The patch of KaiB that this nanobody covers is a helix lying beside a beta strand, with loops at one end. Lysines line the helix, acidic side chains dot the strand and loops, and hydrophobic residues lie between helix and strand. KaiB is a circadian clock protein, and this version comes from an Anaerolineae bacterium.

The target sequence: MSMNEPYRSETNYILRLFVAGDERNSYLAKINLKHICDNYLNGRHQLEVIDVLENVEAAVRNHVLVTPMLVLVAPRPEVTIIGNLSNTQRVLDALRLNG

The starting nanobody: QVQLVESGGGLVQAGGSLRLSCAASGRTSGLYDVGWFRQAQGKEREFVATIRLSSGKTYYTNSVKGRFTISRDDATNTVYLQMNSLKPEDTAIYYCAAALWRYTTPPTKEEDYNYWGQGTQVTVSS

The two are predicted to dock like this:
């Protein structure tokens, strides 16, 4: 039995999720992103959640026109995903997660 | 991968005090916020207080400001809720919760939290 080493899975993902208060799709994006992080990232992520209703300057600075919006900041290239993240495979593909 | 266990609940007379504890175990180094929620019989679970572990900064719902204090002891991975001047309206099951994600504003919603305890009952008699 050969041991297959490792572990491109050591990559740490830096993510930002832009949400808007109690918006239903923002709520769903948080729920769906929890599922993705728990099942496919295994703690290999750092995620910041930014409520644009409480931080207008961050929304402007990041060109946030639609919420929810998920941004993969690292590894490069940067990717933006809009919507409630309900299609798991599409999110995984956009994040370039081997699956 | 993180377990939260609440303790310290019980029966107390109005005007009294009670201290709740939330002991965290497992992979706790990645947590950003620990908070308390409560659920009275027949009502939705509501936010009470939260503490940002990195800074010690606290945030409270209006009905408990000045009466409740959230604090932490990093040596024991424990967060406390000191409840003073208790009222019958404070009667509820109190839940500890922990957030794995960094929120730029205080996380006051249930969906902001990734891990939950099983709850401890607080009953305030008149």
């Amino acid at each position: 039995m050969s041991m297959n080493e490792p572990y491109r899975s050591e990559t740490n993902y830096i993510l930002r999720l832009f949400v808007a208060g109690d918006e239903r799709n923002s709520y769903l994006a948080k729920i769906n992103l929890k599922h993705i992080c728990d099942n496919y990232l295994n703690g290999r992520h750092q995620l910041e959640v930014i409520d644009v209703l409480e931080n207008v300057e961050a929304a402007v600075r990041n060109h946030v026109l639609v919420t929810p919006m998920l941004v993969l900041v690292a590894p490069r290239p940067e990717v933006t995903i809009i919507g409630n993240l309900s299609n798991t495979q599409r999110v995984l593909d956009a994040l370039r997660l081997n699956g | 991968q993180v377990q939260l266990v609440e303790s310290g609940g019980g029966l107390v007379q109005a005007g009294g005090s009670l201290r709740l504890s939330c002991a965290a175990s497992g992979r706790t180094s990645g947590l950003y916020d620990v908070g308390w929620f409560r659920q009275a019989q027949g009502k939705e679970r509501e936010f009470v207080a939260t503490i940002r572990l990195s800074s010690g900064k606290t945030y409270y719902t209006n009905s408990v400001k000045g009466r409740f204090t959230i604090s932490r002891d990093d040596a024991t991975n424990t967060v406390y809720l000191q409840m003073n001047s208790l009222k019958p309206e404070d009667t509820a099951i109190y839940y500890c919760a922990a957030a794995l994600w960094r929120y730029t504003t205080p996380p006051t919603k249930e969906e902001d939290y990734n891990y939950w305890g099983q709850g401890t009952q607080v009953t305030v008699s008149s």

Every structure and every change in binding here comes from computer prediction, with no lab measurement behind it. Numbering runs sequentially along each chain and follows no antibody scheme, so residues from 100 upward always belong to the binder.

The nanobody grips with its CDR3 loop. W101 sits among the target's L33, K34, C37, L47 and V49 and hydrogen bonds to H45. R102 and T104 pair backbone to backbone with the target strand at L47 and V49, while Y103 rests on V49 and T105 on E54. Further along, K109 forms a salt bridge with the target's D22, and E111, D112 and Y113 meet the helix at Y27, K30 and K34.

The first design makes two replacements in CDR3, L100->I and K109->R, and is expected to be a stronger binder. L100 only grazes the target's H45, and isoleucine makes no lasting contact. Arginine keeps the lysine's salt bridge to D22, adds one to D51 and packs against G21, although it too sits near the like charge of K30. Its broad guanidinium group is well suited to spanning neighboring carboxylates, which makes it the likelier source of the gain, but the two changes are not tested separately. Both are carried forward.

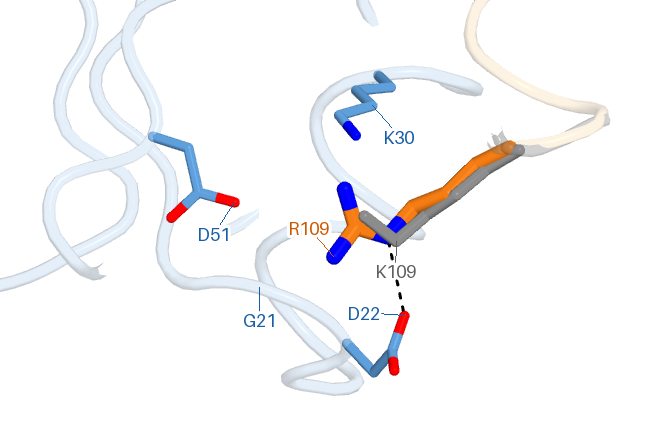
K109->R beside the target's G21, D22, K30 and D51, with the old side chain in gray, the new one in orange and target residues in blue. Here and below, any dashes link polar atoms that lie close in one sampled model; the discussion ignores those that don't recur across predictions.

Next come R27->K in the binder's CDR1 and Y103->R in CDR3. The modelled interaction gets far weaker, and the nanobody has no reliable placement on KaiB. The binder's R27 has no stable contact to lose, and lysine preserves its charge. Y103 lies against the target's V49, so exchanging its ring for a charged group looks like the more disruptive change.

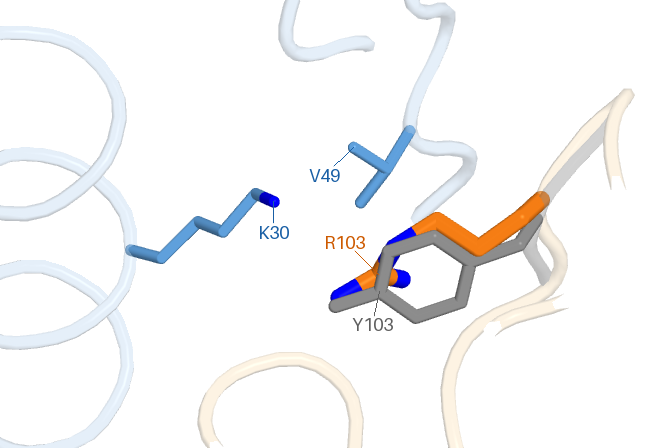
Y103->R overlaid on the earlier design's pose, with the target's K30 and V49.

Combining R109->A with D112->Y is predicted to weaken binding severely. No dependable pose emerges, so only the old contacts can guide us. Alanine cannot reach the target's D22 and D51 as arginine does, and tyrosine lacks the charge that pairs D112 with K30. Either loss could matter, as both remove charge pairing from the same stretch of loop.

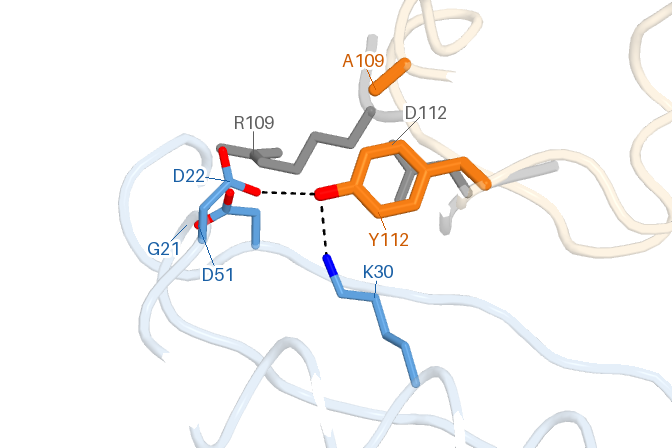
R109->A and D112->Y with the target's G21, D22, K30 and D51.

The pair T105->Q and N114->W is predicted to be very damaging. In the best design so far, T105 packs against the target's E54 and N114 just brushes K34. Both new side chains are larger and might crowd the edges of the interface, but the variant's position is too uncertain to show a clash, and these modest contacts do not explain so large a drop.

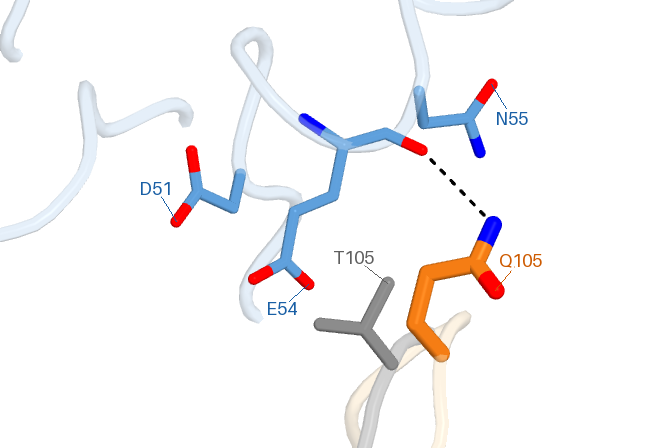
T105->Q near the target's D51, E54 and N55.

With W101->F and T105->Y, the nanobody is expected to be a much weaker binder, and it finds no convincing pose. W101 fills the space between the target's helix and strand. Phenylalanine is also aromatic, but it is smaller and lacks the ring NH that lets tryptophan donate a hydrogen bond, here presumably the one to H45. The bulky tyrosine at 105, where threonine meets E54, may share the blame.

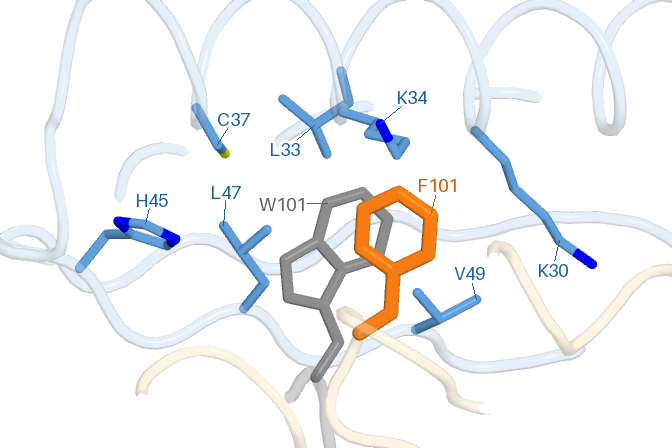
W101->F among the target's K30, L33, K34, C37, H45, L47 and V49.

A single replacement, W101->E, is predicted to diminish binding sharply. The nanobody still docks, but in a shifted position. Glutamate forms a salt bridge with the target's K34 and packs against K34 and L47, giving up the contacts with L33, V49 and H45. K34 also gains a hydrogen bond from the binder's Y103 and loses the one to the backbone of Y113. A new charge pair is apparently poor payment for a large ring on a hydrophobic patch.

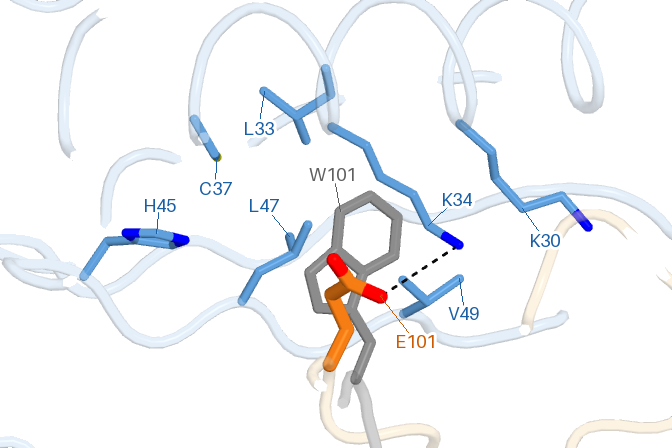
W101->E with the target's K30, L33, K34, C37, H45, L47 and V49.

The following design swaps charged side chains for neutral amides through R109->Q, E111->Q and D112->N. Predicted binding weakens greatly, leaving no trustworthy pose. Beforehand, R109 pairs with the target's D22 and D51, while E111 and D112 both pair with K30, and E111 also packs on Y27. Amides can hydrogen bond but cannot form salt bridges. The result suggests that these charges matter as a group, without saying which matters most.

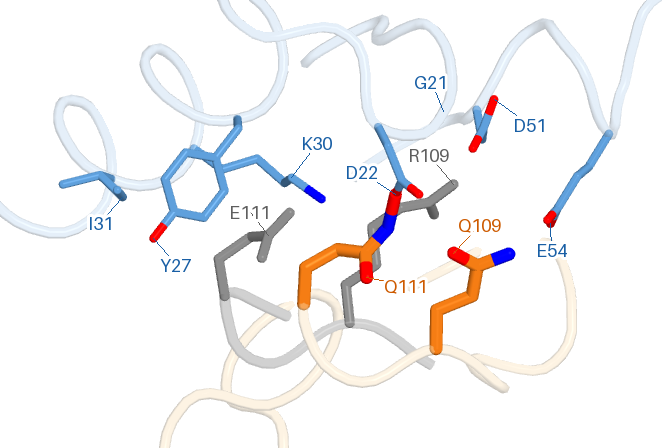
E111->Q and R109->Q with the target's G21, D22, Y27, K30, I31, D51 and E54.

When Y103->R is made alone, the modelled interaction again gets far weaker, and no clear binding position survives. This replacement is therefore sufficient for a drop like the one seen alongside the CDR1 change. A flat ring makes a good cover for the target's V49, and arginine probably provides a poorer one, while bringing positive charge to a face that already carries K30.

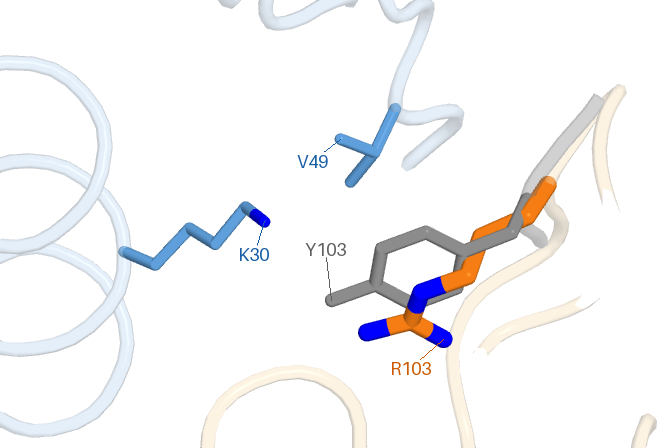
Y103->R on its own, superimposed on the earlier design's pose beside the target's K30 and V49.

Together, W101->M, Y103->T and R109->Y are predicted to be highly damaging. Methionine is hydrophobic but cannot reproduce tryptophan's broad face or its hydrogen bond to the target's H45. Threonine offers V49 less surface, and tyrosine has no charge for D22 and D51. With all these sites disturbed and the pose unresolved, no one replacement can be singled out.

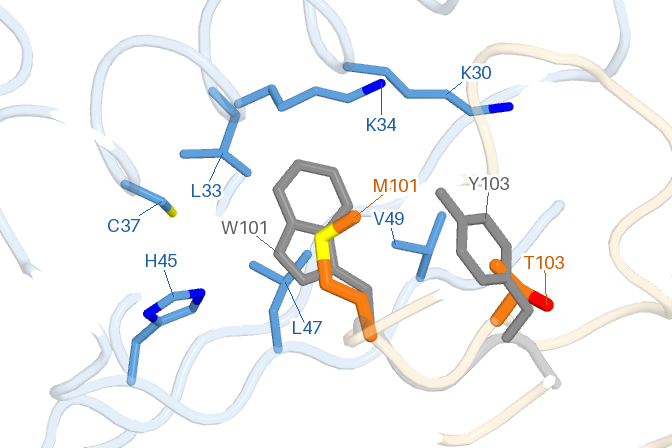
W101->M and Y103->T laid over the earlier design's pose, with the target's K30, L33, K34, C37, H45, L47 and V49.

Introducing T105->G and E111->W gives what is expected to be a far weaker binder, with no settled pose. Glycine removes the side chain that touches the target's E54 and makes the backbone more flexible. Tryptophan might seem a natural partner for the target's Y27, but E111 already packs there and also forms a salt bridge with K30. A looser loop and a lost charge are both plausible causes.

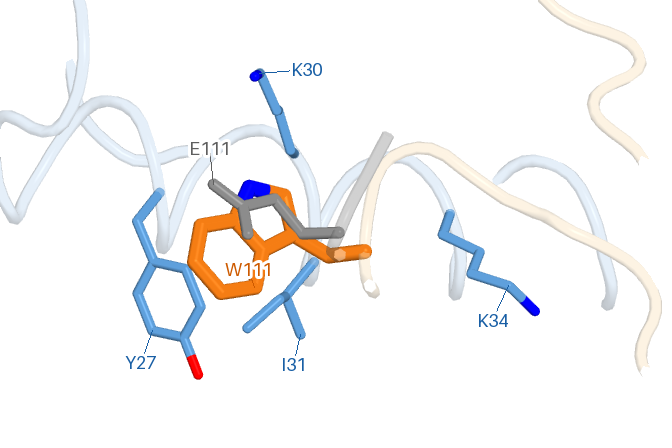
E111->W next to the target's Y27, K30, I31 and K34.

The lone replacement Y113->Q is predicted to strengthen binding. Position 113 hydrogen bonds to the target's K34 through its backbone, and glutamine does so just as tyrosine does. The differences appear elsewhere: W101 packs against C37, and T104 gains a hydrogen bond to the backbone of V49, both contacts also seen in the starting design. The slimmer side chain may let the loop settle better, though its own contacts do not explain the gain. Q113 joins the best design so far.

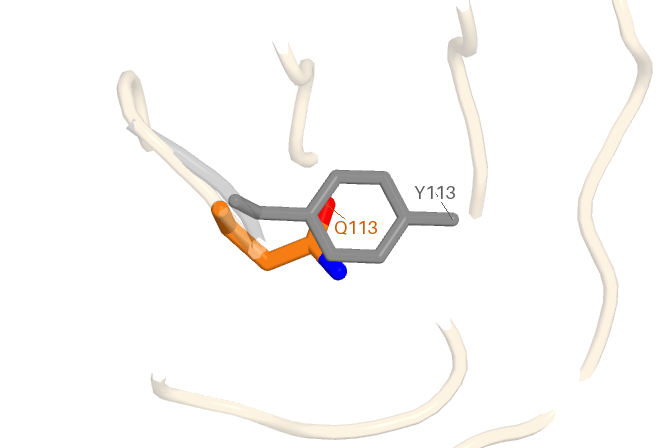
Y113->Q, with no target residue close enough to be drawn.

On this new background, I100->L, R102->W and T105->S are predicted to diminish binding heavily, and the docking becomes uncertain. The first simply restores the starting residue at a position with little contact, and the last trims the side chain next to the target's E54. R102 pairs its backbone with L47 and V49 and forms a salt bridge with E48. Tryptophan could in principle keep the backbone bonds but not the bridge, which makes it a reasonable suspect.

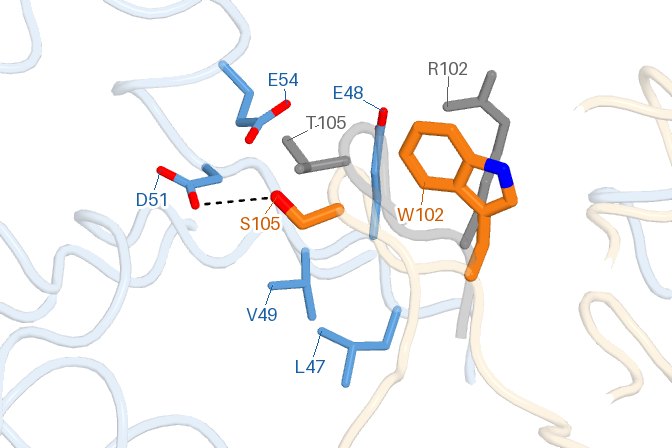
R102->W and T105->S along the target's L47, E48, V49, D51 and E54.

Another design pairs W101->E with D112->E, and the modelled interaction gets much weaker, with no well-defined pose. Glutamate at 112 retains the negative charge that faces the target's K30. At 101, it strips away the ring lying against L33, K34, C37, L47 and V49. Since W101->E was already very damaging alone in the predictions, this result says little about E112.

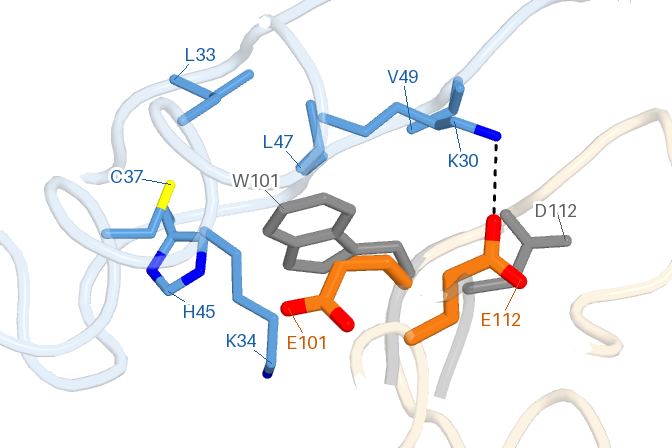
W101->E and D112->E with the target's K30, L33, K34, C37, H45, L47 and V49.

The trio R102->Y, Y103->F and T105->D is predicted to weaken binding drastically. Tyrosine at 102 gives up the salt bridge to the target's E48, and aspartate at 105 puts a negative charge where threonine touches E54, so both changes seem ill suited to this acidic stretch. Phenylalanine keeps a ring for V49 and loses only a hydroxyl. Without a reliable pose or a separate test, its effect stays unknown.

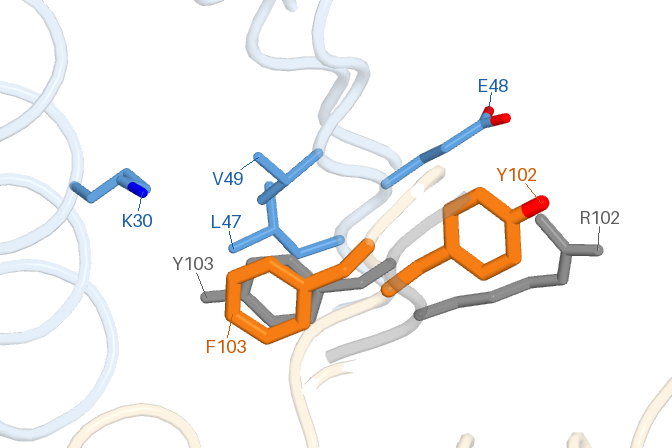
R102->Y and Y103->F with the target's K30, L47, E48 and V49.

Taken by itself, D112->Y is predicted to be severely damaging, and the nanobody no longer docks convincingly. Aspartate's contact here is a salt bridge to the target's K30, and tyrosine substitutes a large neutral ring. Lost charge, added bulk or both could be responsible. The earlier drop in combination with R109->A need not have depended on the alanine at all.

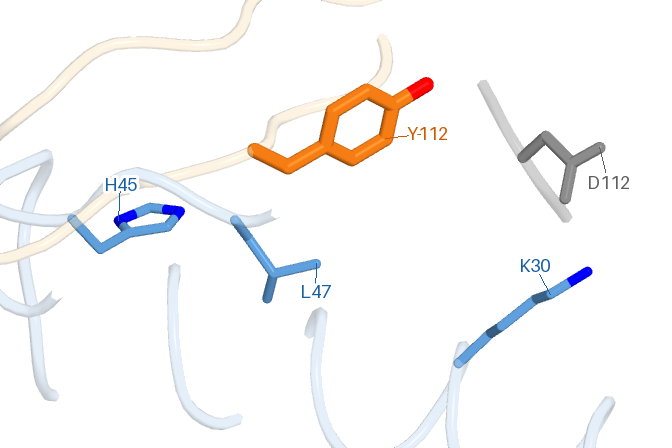
D112->Y placed on the earlier design's pose, with the target's K30, H45 and L47.

A design carrying Y103->A and R109->K is expected to be a far weaker binder, again without a credible pose. At this stage R109 packs on the target's G21 and bridges to D22, and lysine makes that same bridge in the starting design. Suspicion therefore falls more on alanine, whose methyl group can do little of the tyrosine's work against V49.

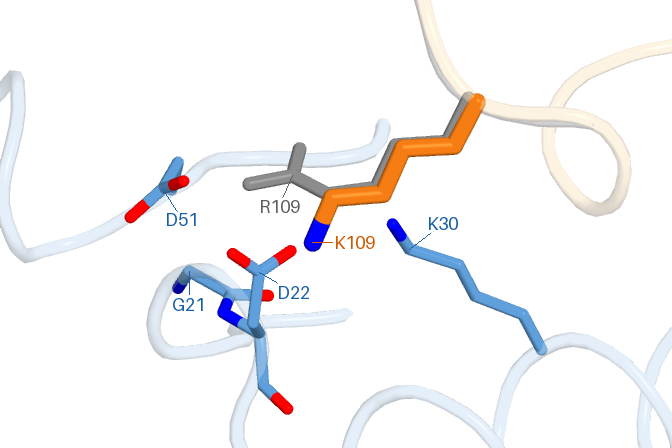
R109->K overlaid on the earlier design's pose, near the target's G21, D22, K30 and D51.

With D112->T and N114->S, the modelled interaction weakens greatly and the pose is left in doubt. N114 has only a glancing contact with the target's K34, whereas D112 pairs with K30. Threonine is close to aspartate in size but uncharged. Read alongside the tyrosine and asparagine variants, this suggests that charge matters at 112, although the serine's share is not isolated.

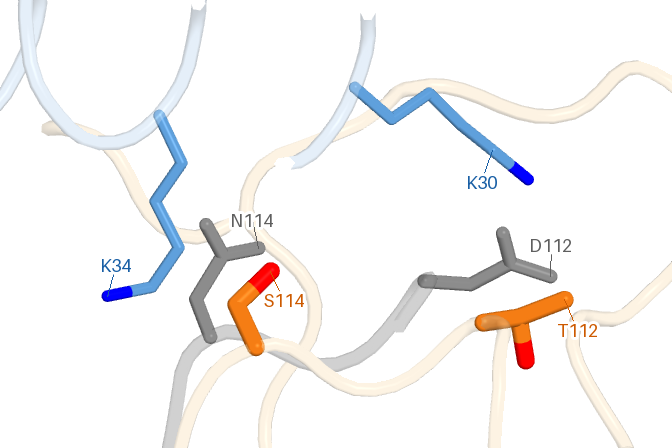
D112->T and N114->S beside the target's K30 and K34.

The combination of T104->I, T105->P and D112->E is predicted to boost binding. Isoleucine packs on the target's E48 and I50 as threonine does. It gives up the hydroxyl's hydrogen bond to V49, but the backbone pairing now extends from V49 to D51. Proline still rests on E54 and may stiffen the loop. The longer glutamate keeps the salt bridge with K30 and also packs against it, while E111 regains its own bridge to that lysine. Any of the replacements could contribute, and all are kept.

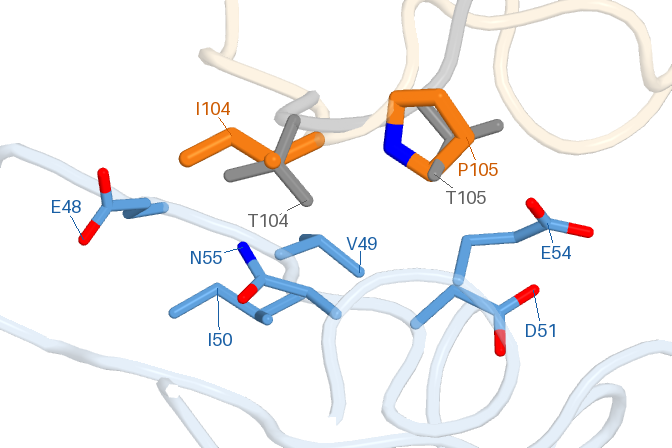
T104->I and T105->P along the target's E48, V49, I50, D51, E54 and N55.

This is the best design overall. It carries L100->I, T104->I, T105->P, K109->R, D112->E and Y113->Q, has a confidently modelled interface, and is expected to be a much stronger binder than the starting nanobody.

Its sequence: QVQLVESGGGLVQAGGSLRLSCAASGRTSGLYDVGWFRQAQGKEREFVATIRLSSGKTYYTNSVKGRFTISRDDATNTVYLQMNSLKPEDTAIYYCAAAIWRYIPPPTREEEQNYWGQGTQVTVSS

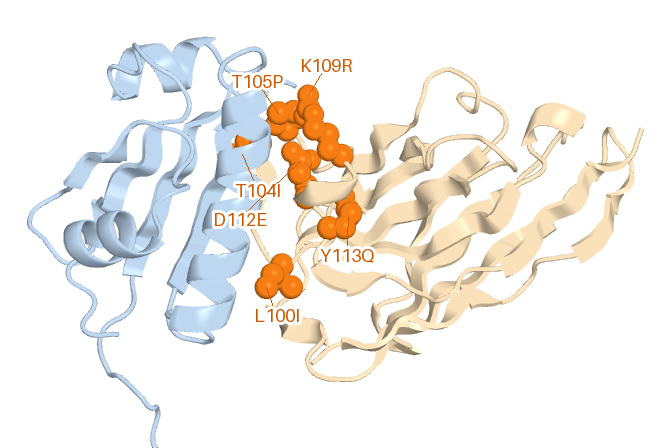
The final complex, with the target in pale blue, the binder in pale orange and side chains that differ from the start as orange spheres.

The predictions favor a CDR3 that pairs with KaiB's exposed strand and covers the hydrophobic surface beside it. That means tryptophan at 101, against the target's K34, C37 and L47 and hydrogen bonded to H45, and tyrosine at 103 over V49. Positions 102 and 104 supply the backbone pairing, with arginine at 102 facing E48 and a beta-branched residue at 104 facing I50. The best design has isoleucine there, followed by proline, though neither is tested alone.

Around this core, the predictions favor complementary charges: arginine at 109 for the target's D22 and D51, and acidic side chains at 111 and 112 for K30. Position 113 reaches K34 through its backbone, and glutamine is preferred to tyrosine. The clearest things to avoid are a charged residue in place of the rings at 101 or 103 and a bulky neutral one at 112. Removing the other salt bridges also looks risky, although that evidence comes only from combined replacements.